# Reading an antibody interface on ZapA

## The starting design and its seat on the helices

The target is ZapA, a bacterial protein that helps organise the cell division machinery. The binder is an antibody Fv, one heavy-chain and one light-chain variable domain. Residues are numbered straight through each chain, not by an antibody scheme.

Target sequence, ZapA: MSHRVKVEIYDQPYTISGELDPEYVTQLARLVDEKMRGIARDSGTVDSVRVAVLAALAIADELESLRQEHARRDASVRERAERCLTLVERALRQSA

Starting design, heavy chain then light chain: VH: EVKLEESGAELVRPGASVTLSCAASGYTFSFYGIHWVKQPPVGGLEWIGTLLPIFDDTAYNQNFKGRATLTADKSSSTAYMELRSLTSEDSAVYYCTRRGAFYDDNGYFYALYYWGQGTSVTVSS VL: DIQMTQSPSSLSASLGGKVTITCQSSQDISNDLGWYQHKPGKGPRLLIHYASKRPPDIPSRFSGSGSGRDYSFSISNLEPEDTATYYCLQHYGRPFTFGAGTKLELK

Modelled complex:
Amino acid sequence: MSHRVKVEIYDQPYTISGELDPEYVTQLARLVDEKMRGIARDSGTVDSVRVAVLAALAIADELESLRQEHARRDASVRERAERCLTLVERALRQSA
Amino acid sequence: EVKLEESGAELVRPGASVTLSCAASGYTFSFYGIHWVKQPPVGGLEWIGTLLPIFDDTAYNQNFKGRATLTADKSSSTAYMELRSLTSEDSAVYYCTRRGAFYDDNGYFYALYYWGQGTSVTVSS
Amino acid sequence: DIQMTQSPSSLSASLGGKVTITCQSSQDISNDLGWYQHKPGKGPRLLIHYASKRPPDIPSRFSGSGSGRDYSFSISNLEPEDTATYYCLQHYGRPFTFGAGTKLELK
Repeated sequence: MSHRVKVEIYDQPYTISGELDPEYVTQLARLVDEKMRGIARDSGTVDSVRVAVLAALAIADELESLRQEHARRDASVRERAERCLTLVERALRQSA
Repeated sequence: EVKLEESGAELVRPGASVTLSCAASGYTFSFYGIHWVKQPPVGGLEWIGTLLPIFDDTAYNQNFKGRATLTADKSSSTAYMELRSLTSEDSAVYYCTRRGAFYDDNGYFYALYYWGQGTSVTVSS
Repeated sequence: DIQMTQSPSSLSASLGGKVTITCQSSQDISNDLGWYQHKPGKGPRLLIHYASKRPPDIPSRFSGSGSGRDYSFSISNLEPEDTATYYCLQHYGRPFTFGAGTKLELK
């Protein structure tokens, strides 16, 4: 079902159309708005375009950090699985 | 983890200048403003200003404009505050601080969350 | 500048008791207010953000409430380590401003 959702981000109104749940779209808009306002409170007279670019960079940085942490955990799980396989293979060969 | 490590205690004479440092680690330094706060020996805390390193953009409390200068060295992830024309009223502990990232089901919320241990500045003849 | 009027300036209370501290702003600050604990030799510690929310590491005996211009902070089940000075901070507008502080002493 297609929806039209009105949100406000950094004092600007937007109408967002699509299949996404209106409540979810509103939550995303609030997240972006609050990140932009946090950046604005960290700075003096930075214009809204620069604030938006930094918000996007911050979100991208957080995403990349989560990807790297997830990859590190996957590698650890894989290493442990490989050790278990080695032990099982050795036991099967040495079944005496 | 985010850490802010401040420079050591300073003893200076009236009329001189001092530069305090705040070495940051555990995060992307350029993306977050470093705020500075004054704690005098008597009275409450006072916000001095902020510097956002990626844009070299600052905002100052009017009470410190012209006497405080906030800068950063992005290559060393270190923020600096220079205080000029010191008087005995500048004797205080000075903190650097960075905002936190607080999320819940209702969104993202701002607060100054990470703090250095403070740098004591004593101005005496 | 947004003025923050904090009261009382000092409190004396018993272990296990409850205290309440207030801050009133000179204008609506839309819950852009934090409560901080400050002890000598350490940086301030955030106890409450957005007027009523606790960071993950803060015990539930610390609470905040209020809106608009009138905000309250409470500590229940007082413990000896709660001896400190407490401040509100608004970050709705620049300059960010603190209340004058409340010294809490336990008997």

The starting design sits across two helical stretches of the target, roughly L31 to S43 and R50 to E62, and the short loop between them. Target D42 is a hub: heavy-chain G33 reaches it through its backbone, and H35, T50, R99 and Y110 through their side chains. Heavy-chain F31, L52, I54 and F55 cover the greasy patch around target L54. Heavy-chain Y103 and Y108 lie along target L31, E34 and K35, while the light chain gathers around target R41.

Everything below is computed, not measured: both the structures and the effects come from a structure prediction model, whose interface scores are compared between designs. Each trial alters the best design so far, and its mutations are carried forward only if the prediction improves.

## The D42 hub, the greasy patch and the tip of CDR-H3

Trial 1 is heavy-chain R99K/Y108H. R99 packs against target D42 and forms a salt bridge with it; Y108 makes a backbone hydrogen bond to target E34 and packs on E34 and K35. The predicted effect is strongly negative, so the starting design stays in place. The model finds no dependable placement for the new side chains, so contacts cannot explain the result. Lysine keeps the positive charge, while histidine is smaller than tyrosine and may cover less of the helix.

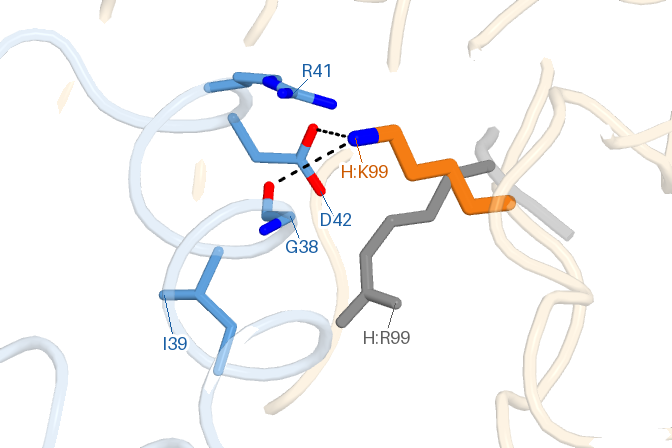
Heavy-chain R99K near target G38, I39, R41 and D42, with the old side chain gray, the new one orange and the target's residues blue. Only one of the repeated predictions is pictured each time, with dashes for its possible hydrogen bonds; the description keeps to bonds found in a majority of the models.

Trial 2 joins heavy-chain F31L with light-chain R94L. F31 packs on target L54, L57, A58 and D61, and R94 hydrogen-bonds to the backbone of target A40 and S43. The pair is predicted to strengthen binding, and it becomes the best design so far. Heavy-chain L31 now packs on target L57 and D61 only, and light-chain L94 merely grazes R41, S43 and G44. Heavy-chain R99 gains packing on target I39 and light-chain Y92 a backbone hydrogen bond to R41, but I54 and F55 lose touch with target L54. Leucine still suits a greasy patch; beyond that, the contacts do not explain the gain or say which mutation brings it.

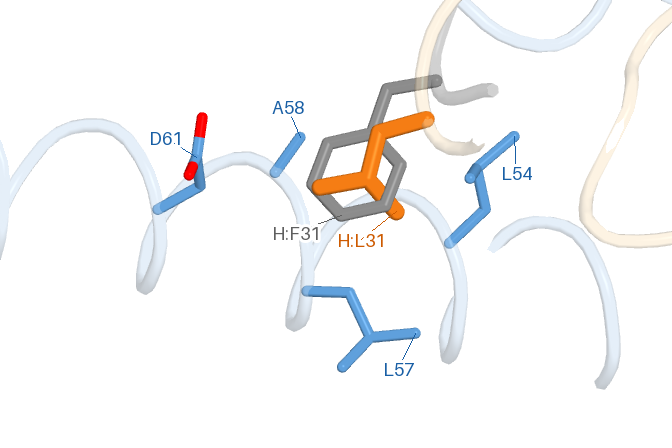
Heavy-chain F31L beside target L54, L57, A58 and D61.

Trial 3, heavy-chain D105S/G107Q, works at the tip of CDR-H3, where D105 lightly brushes target Q27 and G107 lightly brushes target L31. The modelled interface deteriorates, and the best design so far is kept. Q107 does find partners, packing on target R30 and E34 and hydrogen-bonding to E34, whereas S105 finds none. Meanwhile Y103 loses its packing on target L31 and its hydrogen bond to K35. A likely reading is that the new polar contact does not repay the loss of the tyrosine's.

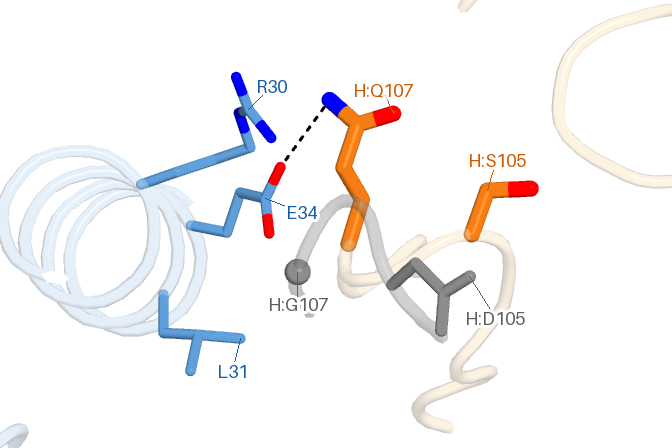
Heavy-chain G107Q and D105S near target R30, L31 and E34.

## CDR-H2 facing R50, and the light chain facing R41

Trial 4 is heavy-chain D57S/N106D. D57 hydrogen-bonds to target S43 and forms a salt bridge with target R50; N106 only skims target R30. This pair is predicted to weaken binding and is not kept. S57 still packs on S43 but has no charge to offer R50, which probably matters. D106 skims R30 just as asparagine did.

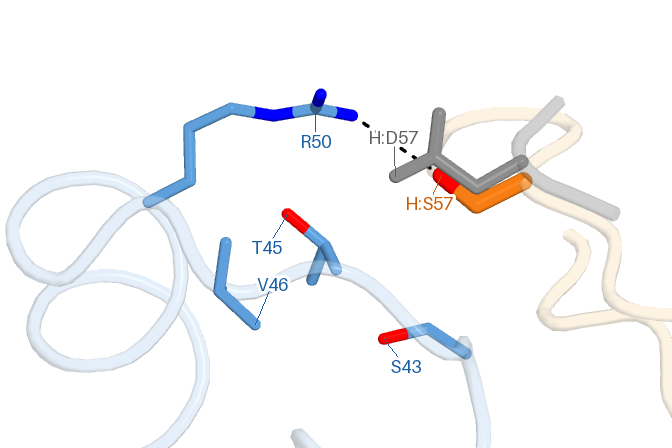
Heavy-chain D57S near target S43, T45, V46 and R50.

Trial 5 pairs heavy-chain F55M with Y110E. F55 packs on target R50, while Y110 packs on target G38 and R41 and hydrogen-bonds to D42. The predicted effect is positive, and the double mutant is now the best design so far. M55 packs on both R50 and L54, and I54 returns to L54 as well. E110 gives up the tyrosine's contacts and lies loosely near target E34, K35 and G38. Methionine is greasy and flexible, which may suit the L54 patch; the contacts of E110 show no clear benefit, and the two effects cannot be separated.

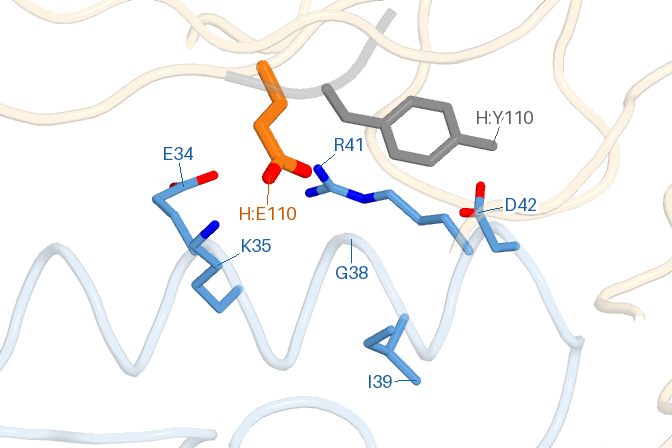
Heavy-chain Y110E near target E34, K35, G38, I39, R41 and D42.

Trial 6 moves to the light chain with Y92R/F96Y. Y92 lightly touches target R41, and F96 packs on it. The prediction is essentially unchanged, so the best design so far stands. Y96 still packs on R41, as an aromatic ring can. R92 brings a second positive charge close to R41, yet no net cost appears.

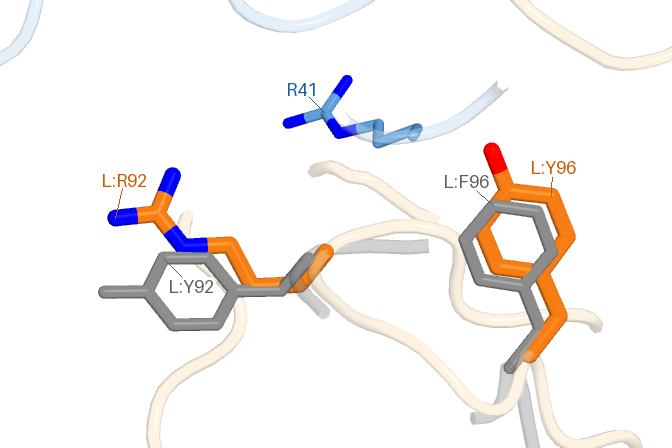
Light-chain F96Y and Y92R around target R41.

## Loop support, the tight spot at G33, and Y108

Trial 7 combines heavy-chain F109S with light-chain L94S. F109 has no steady contact with the target; L94 packs on target R41. Together they make the modelled interface worse, and neither is carried forward. S109 lightly touches target R30 and E34, but S94 touches nothing steadily. Serine is smaller and more polar than leucine, which may explain the lost packing, though F109S could contribute too.

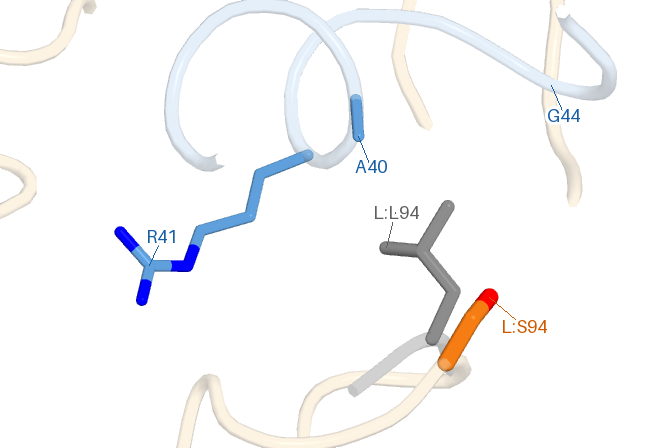
Light-chain L94S near target A40, R41 and G44.

Trial 8 is heavy-chain G33L/Y108H. G33 makes a backbone hydrogen bond to target D42, and Y108 packs on target L31, E34 and K35 and hydrogen-bonds to K35. Binding is predicted to weaken greatly, and the best design so far is unchanged. No reliable arrangement emerges for either new residue, so the cause stays open. One plausible problem is bulk: leucine puts a sizeable side chain where glycine has none.

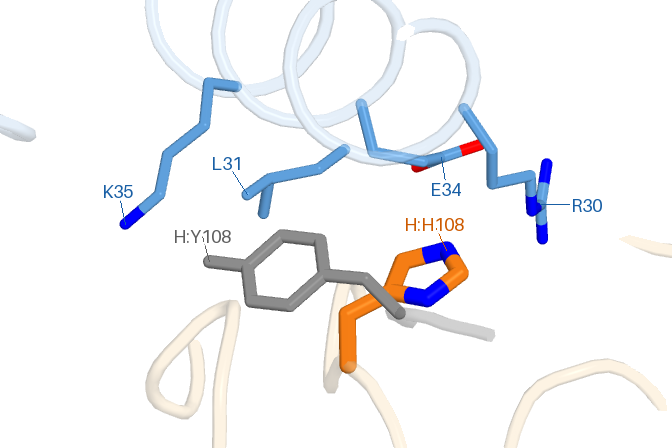
Heavy-chain Y108H near target R30, L31, E34 and K35, with the variant laid onto the earlier design's pose.

Trial 9 returns to the same glycine with heavy-chain G33Y/L51R. G33 has the backbone hydrogen bond to target D42, and L51 just brushes that residue. The modelled interface deteriorates sharply, and the pair is dropped. Y33 packs on target D42 and S43, but the backbone hydrogen bond is gone, and so are T50's hydrogen bond and packing at D42. R51 has no steady partner. The large tyrosine may crowd its neighbours out of the hub.

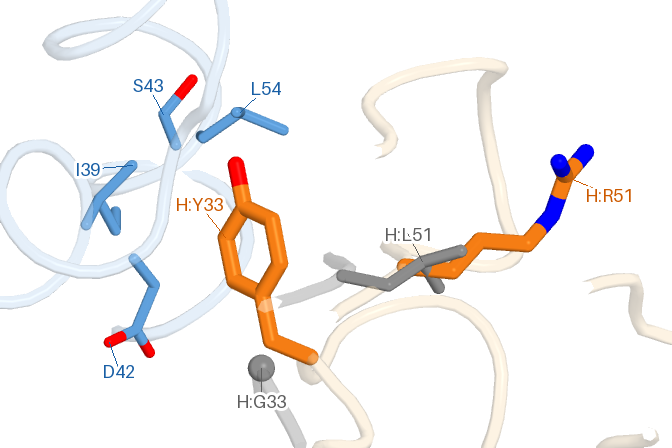
Heavy-chain G33Y and L51R near target I39, D42, S43 and L54.

Trial 10 is heavy-chain D57Q/Y108R. D57 packs on target S43 and forms the salt bridge with R50; Y108 packs on target L31, E34 and K35 and hydrogen-bonds to K35. The predicted effect is negative, so both original residues stay. Q57 keeps S43 but cannot pair its neutral side chain with R50's charge, a likely part of the loss. R108 gains a salt bridge with target E34, yet it sits close to the like-charged R41 and no longer packs on L31 or K35.

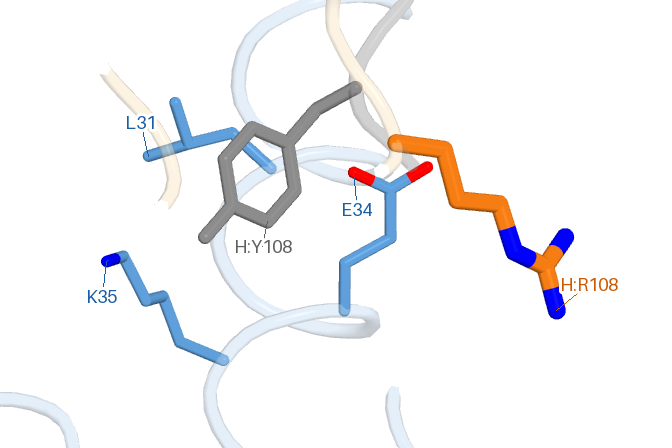
Heavy-chain Y108R near target L31, E34 and K35.

## The charged edges: E62, E34 and R41

Trial 11 joins heavy-chain A101R with light-chain D32Y. A101 has no steady target contact. D32 forms a salt bridge with target R41 but lies near E34, which is also negative. The pair is predicted to strengthen binding, and it becomes the best design so far. R101 packs on target E62 and forms a salt bridge with it, despite having the like-charged K35 nearby. Y32 hydrogen-bonds to target E34 and packs on E34 and R41. Better-matched charges are a reasonable explanation, though the two mutations are not tested apart.

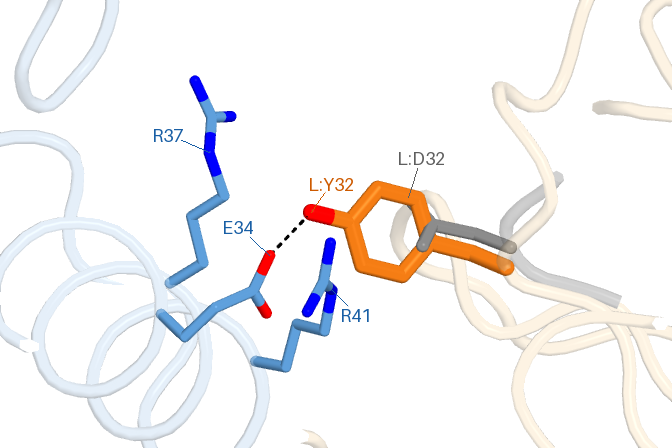
Light-chain D32Y near target E34, R37 and R41.

Trial 12 is heavy-chain T50R with light-chain Y32V. T50 packs on target D42 and hydrogen-bonds to its backbone; Y32 has the contacts just described. The predicted effect is strongly negative, and the previous residues remain. The new side chains have no trustworthy position in the model. Arginine is far larger than threonine and may not fit at the hub, but valine also lacks the tyrosine's ring and hydroxyl.

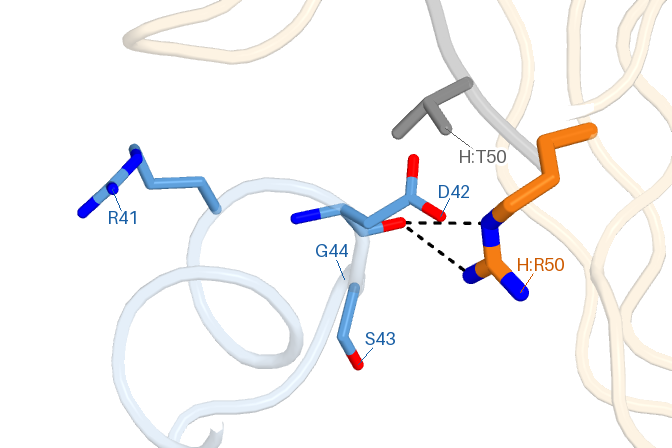
Heavy-chain T50R near target R41, D42, S43 and G44.

Trial 13 is heavy-chain G107D/E110Y. G107 has no steady target contact, and E110 lies loosely by target E34, K35 and G38. Here the modelled interface becomes much worse, and the best design so far is retained. Y110 packs on G38 and D107 finds no partner. Y103 loses its hydrogen bond to target E62, and light-chain Y32 loses E34. These losses fit the outcome, but the contacts do not show which mutation causes them.

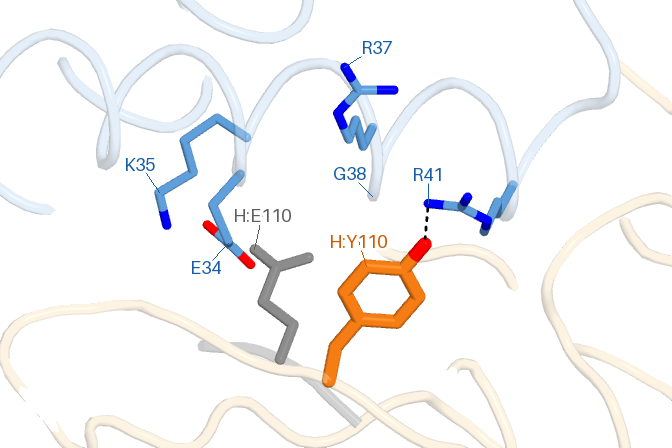
Heavy-chain E110Y near target E34, K35, R37, G38 and R41.

Trial 14 is heavy-chain L51S/Y108S. L51 brushes target D42; Y108 packs on target L31, E34 and K35 and hydrogen-bonds to K35. A large predicted weakening follows, and neither serine is kept. S51 brushes D42 much as leucine did, while S108 only grazes target L31 and E34. Serine is probably too small to replace the tyrosine's broad ring.

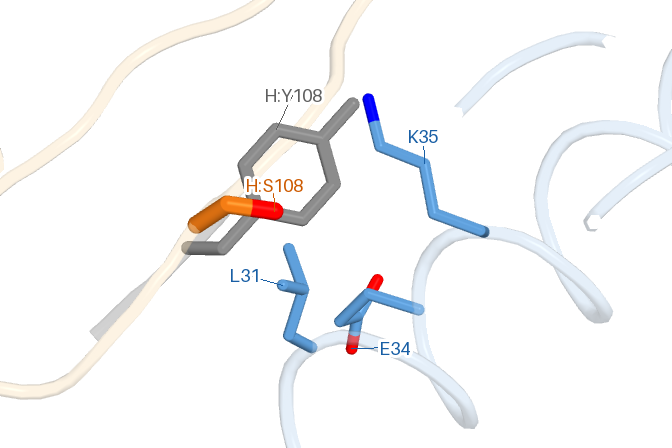
Heavy-chain Y108S near target L31, E34 and K35.

## Back to the hub and the light-chain cover

Trial 15 combines heavy-chain T50I with light-chain Y92K. T50 packs on target D42 and hydrogen-bonds to its backbone, and Y92 makes a backbone hydrogen bond to target R41. The pair is predicted to weaken binding severely and goes no further. I50 still packs on D42, but its greasy side chain cannot hydrogen-bond, which probably hurts. K92 only skims R41.

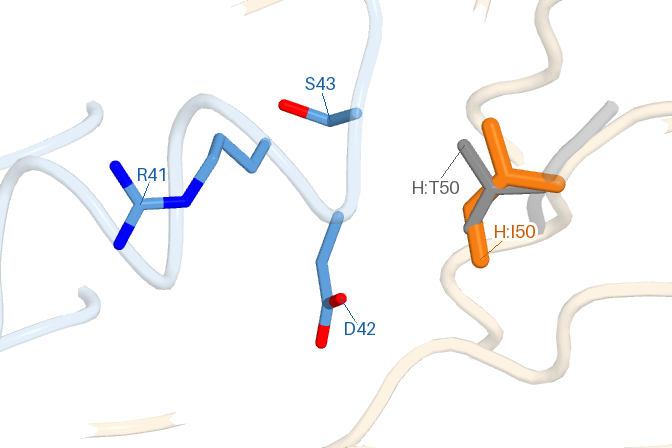
Heavy-chain T50I near target R41, D42 and S43.

Trial 16 is heavy-chain R101A/E110Y. R101 holds its salt bridge with target E62, and E110 lies loosely near E34, K35 and G38. The predicted effect is negative, so arginine and glutamate stay. A101 touches nothing steadily, while Y110 packs on target R37 and G38. Losing the charge pair with E62 is a likely cost, though E110Y may share the blame.

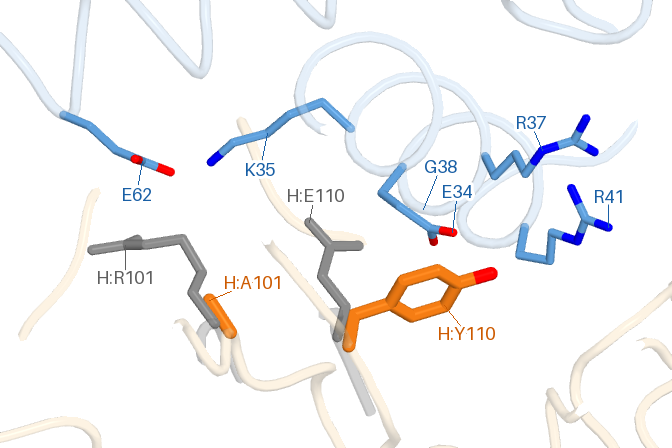
Heavy-chain E110Y and R101A near target E34, K35, R37, G38, R41 and E62.

Trial 17 is light-chain L94I/F96W. Both L94 and F96 pack on target R41. The modelled interface deteriorates markedly, leaving the best design so far as it was. W96 still packs on R41, but I94 only grazes G44, and Y92 loses its backbone hydrogen bond to R41. The changed shape and bulk of these side chains may disturb a close fit.

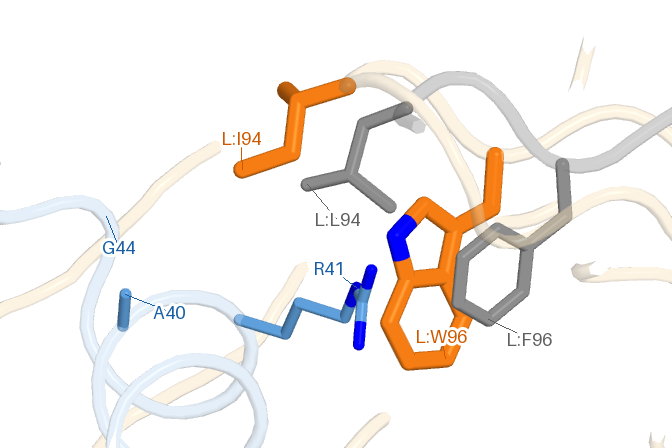
Light-chain L94I and F96W near target A40, R41 and G44.

## What this target wants from a binder

The overall best is the design from trial 11. It carries heavy-chain F31L/F55M/A101R/Y110E and light-chain D32Y/R94L, and its predicted binding is far stronger than the starting design's, with moderate confidence in the modelled interface.

Final design, heavy chain then light chain: VH: EVKLEESGAELVRPGASVTLSCAASGYTFSLYGIHWVKQPPVGGLEWIGTLLPIMDDTAYNQNFKGRATLTADKSSSTAYMELRSLTSEDSAVYYCTRRGRFYDDNGYFEALYYWGQGTSVTVSS VL: DIQMTQSPSSLSASLGGKVTITCQSSQDISNYLGWYQHKPGKGPRLLIHYASKRPPDIPSRFSGSGSGRDYSFSISNLEPEDTATYYCLQHYGLPFTFGAGTKLELK

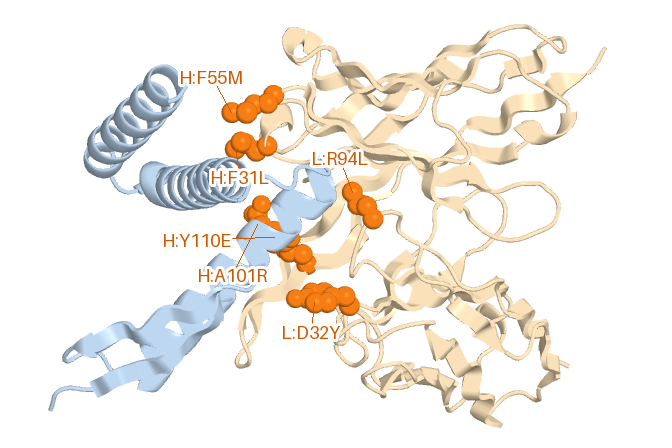
The whole final complex, with the target pale blue, the binder pale orange and the side chains that differ from the start shown as orange spheres.

The predictions favor a compact, polar grip on target D42. Heavy-chain position 33 appears to want glycine, and position 50 a small side chain that can hydrogen-bond; bulk at either, or a purely greasy residue at 50, accompanies large losses. R99 supplies the matching charge.

Beside the hub, heavy-chain D57 answers target R50, and both neutral replacements come with weaker predictions. Heavy-chain L31, I54 and M55 give target L54 and L57 the greasy cover they suit. Heavy-chain Y108 looks valuable along target L31, E34 and K35: histidine, arginine and serine all accompany losses. At the far edge, positive R101 suits target E62.

On the light chain, target R41 favors close cover: tyrosine at 32, leucine at 94, and an aromatic at 96, where tyrosine seems tolerated but tryptophan is doubtful. Glutamate at heavy-chain 110 does better than tyrosine in every comparison, for reasons the contacts leave unclear.

Every trial changes two residues at once, so these lessons are strongest where several trials agree, as at heavy-chain 33, 50, 57 and 108, and only tentative elsewhere.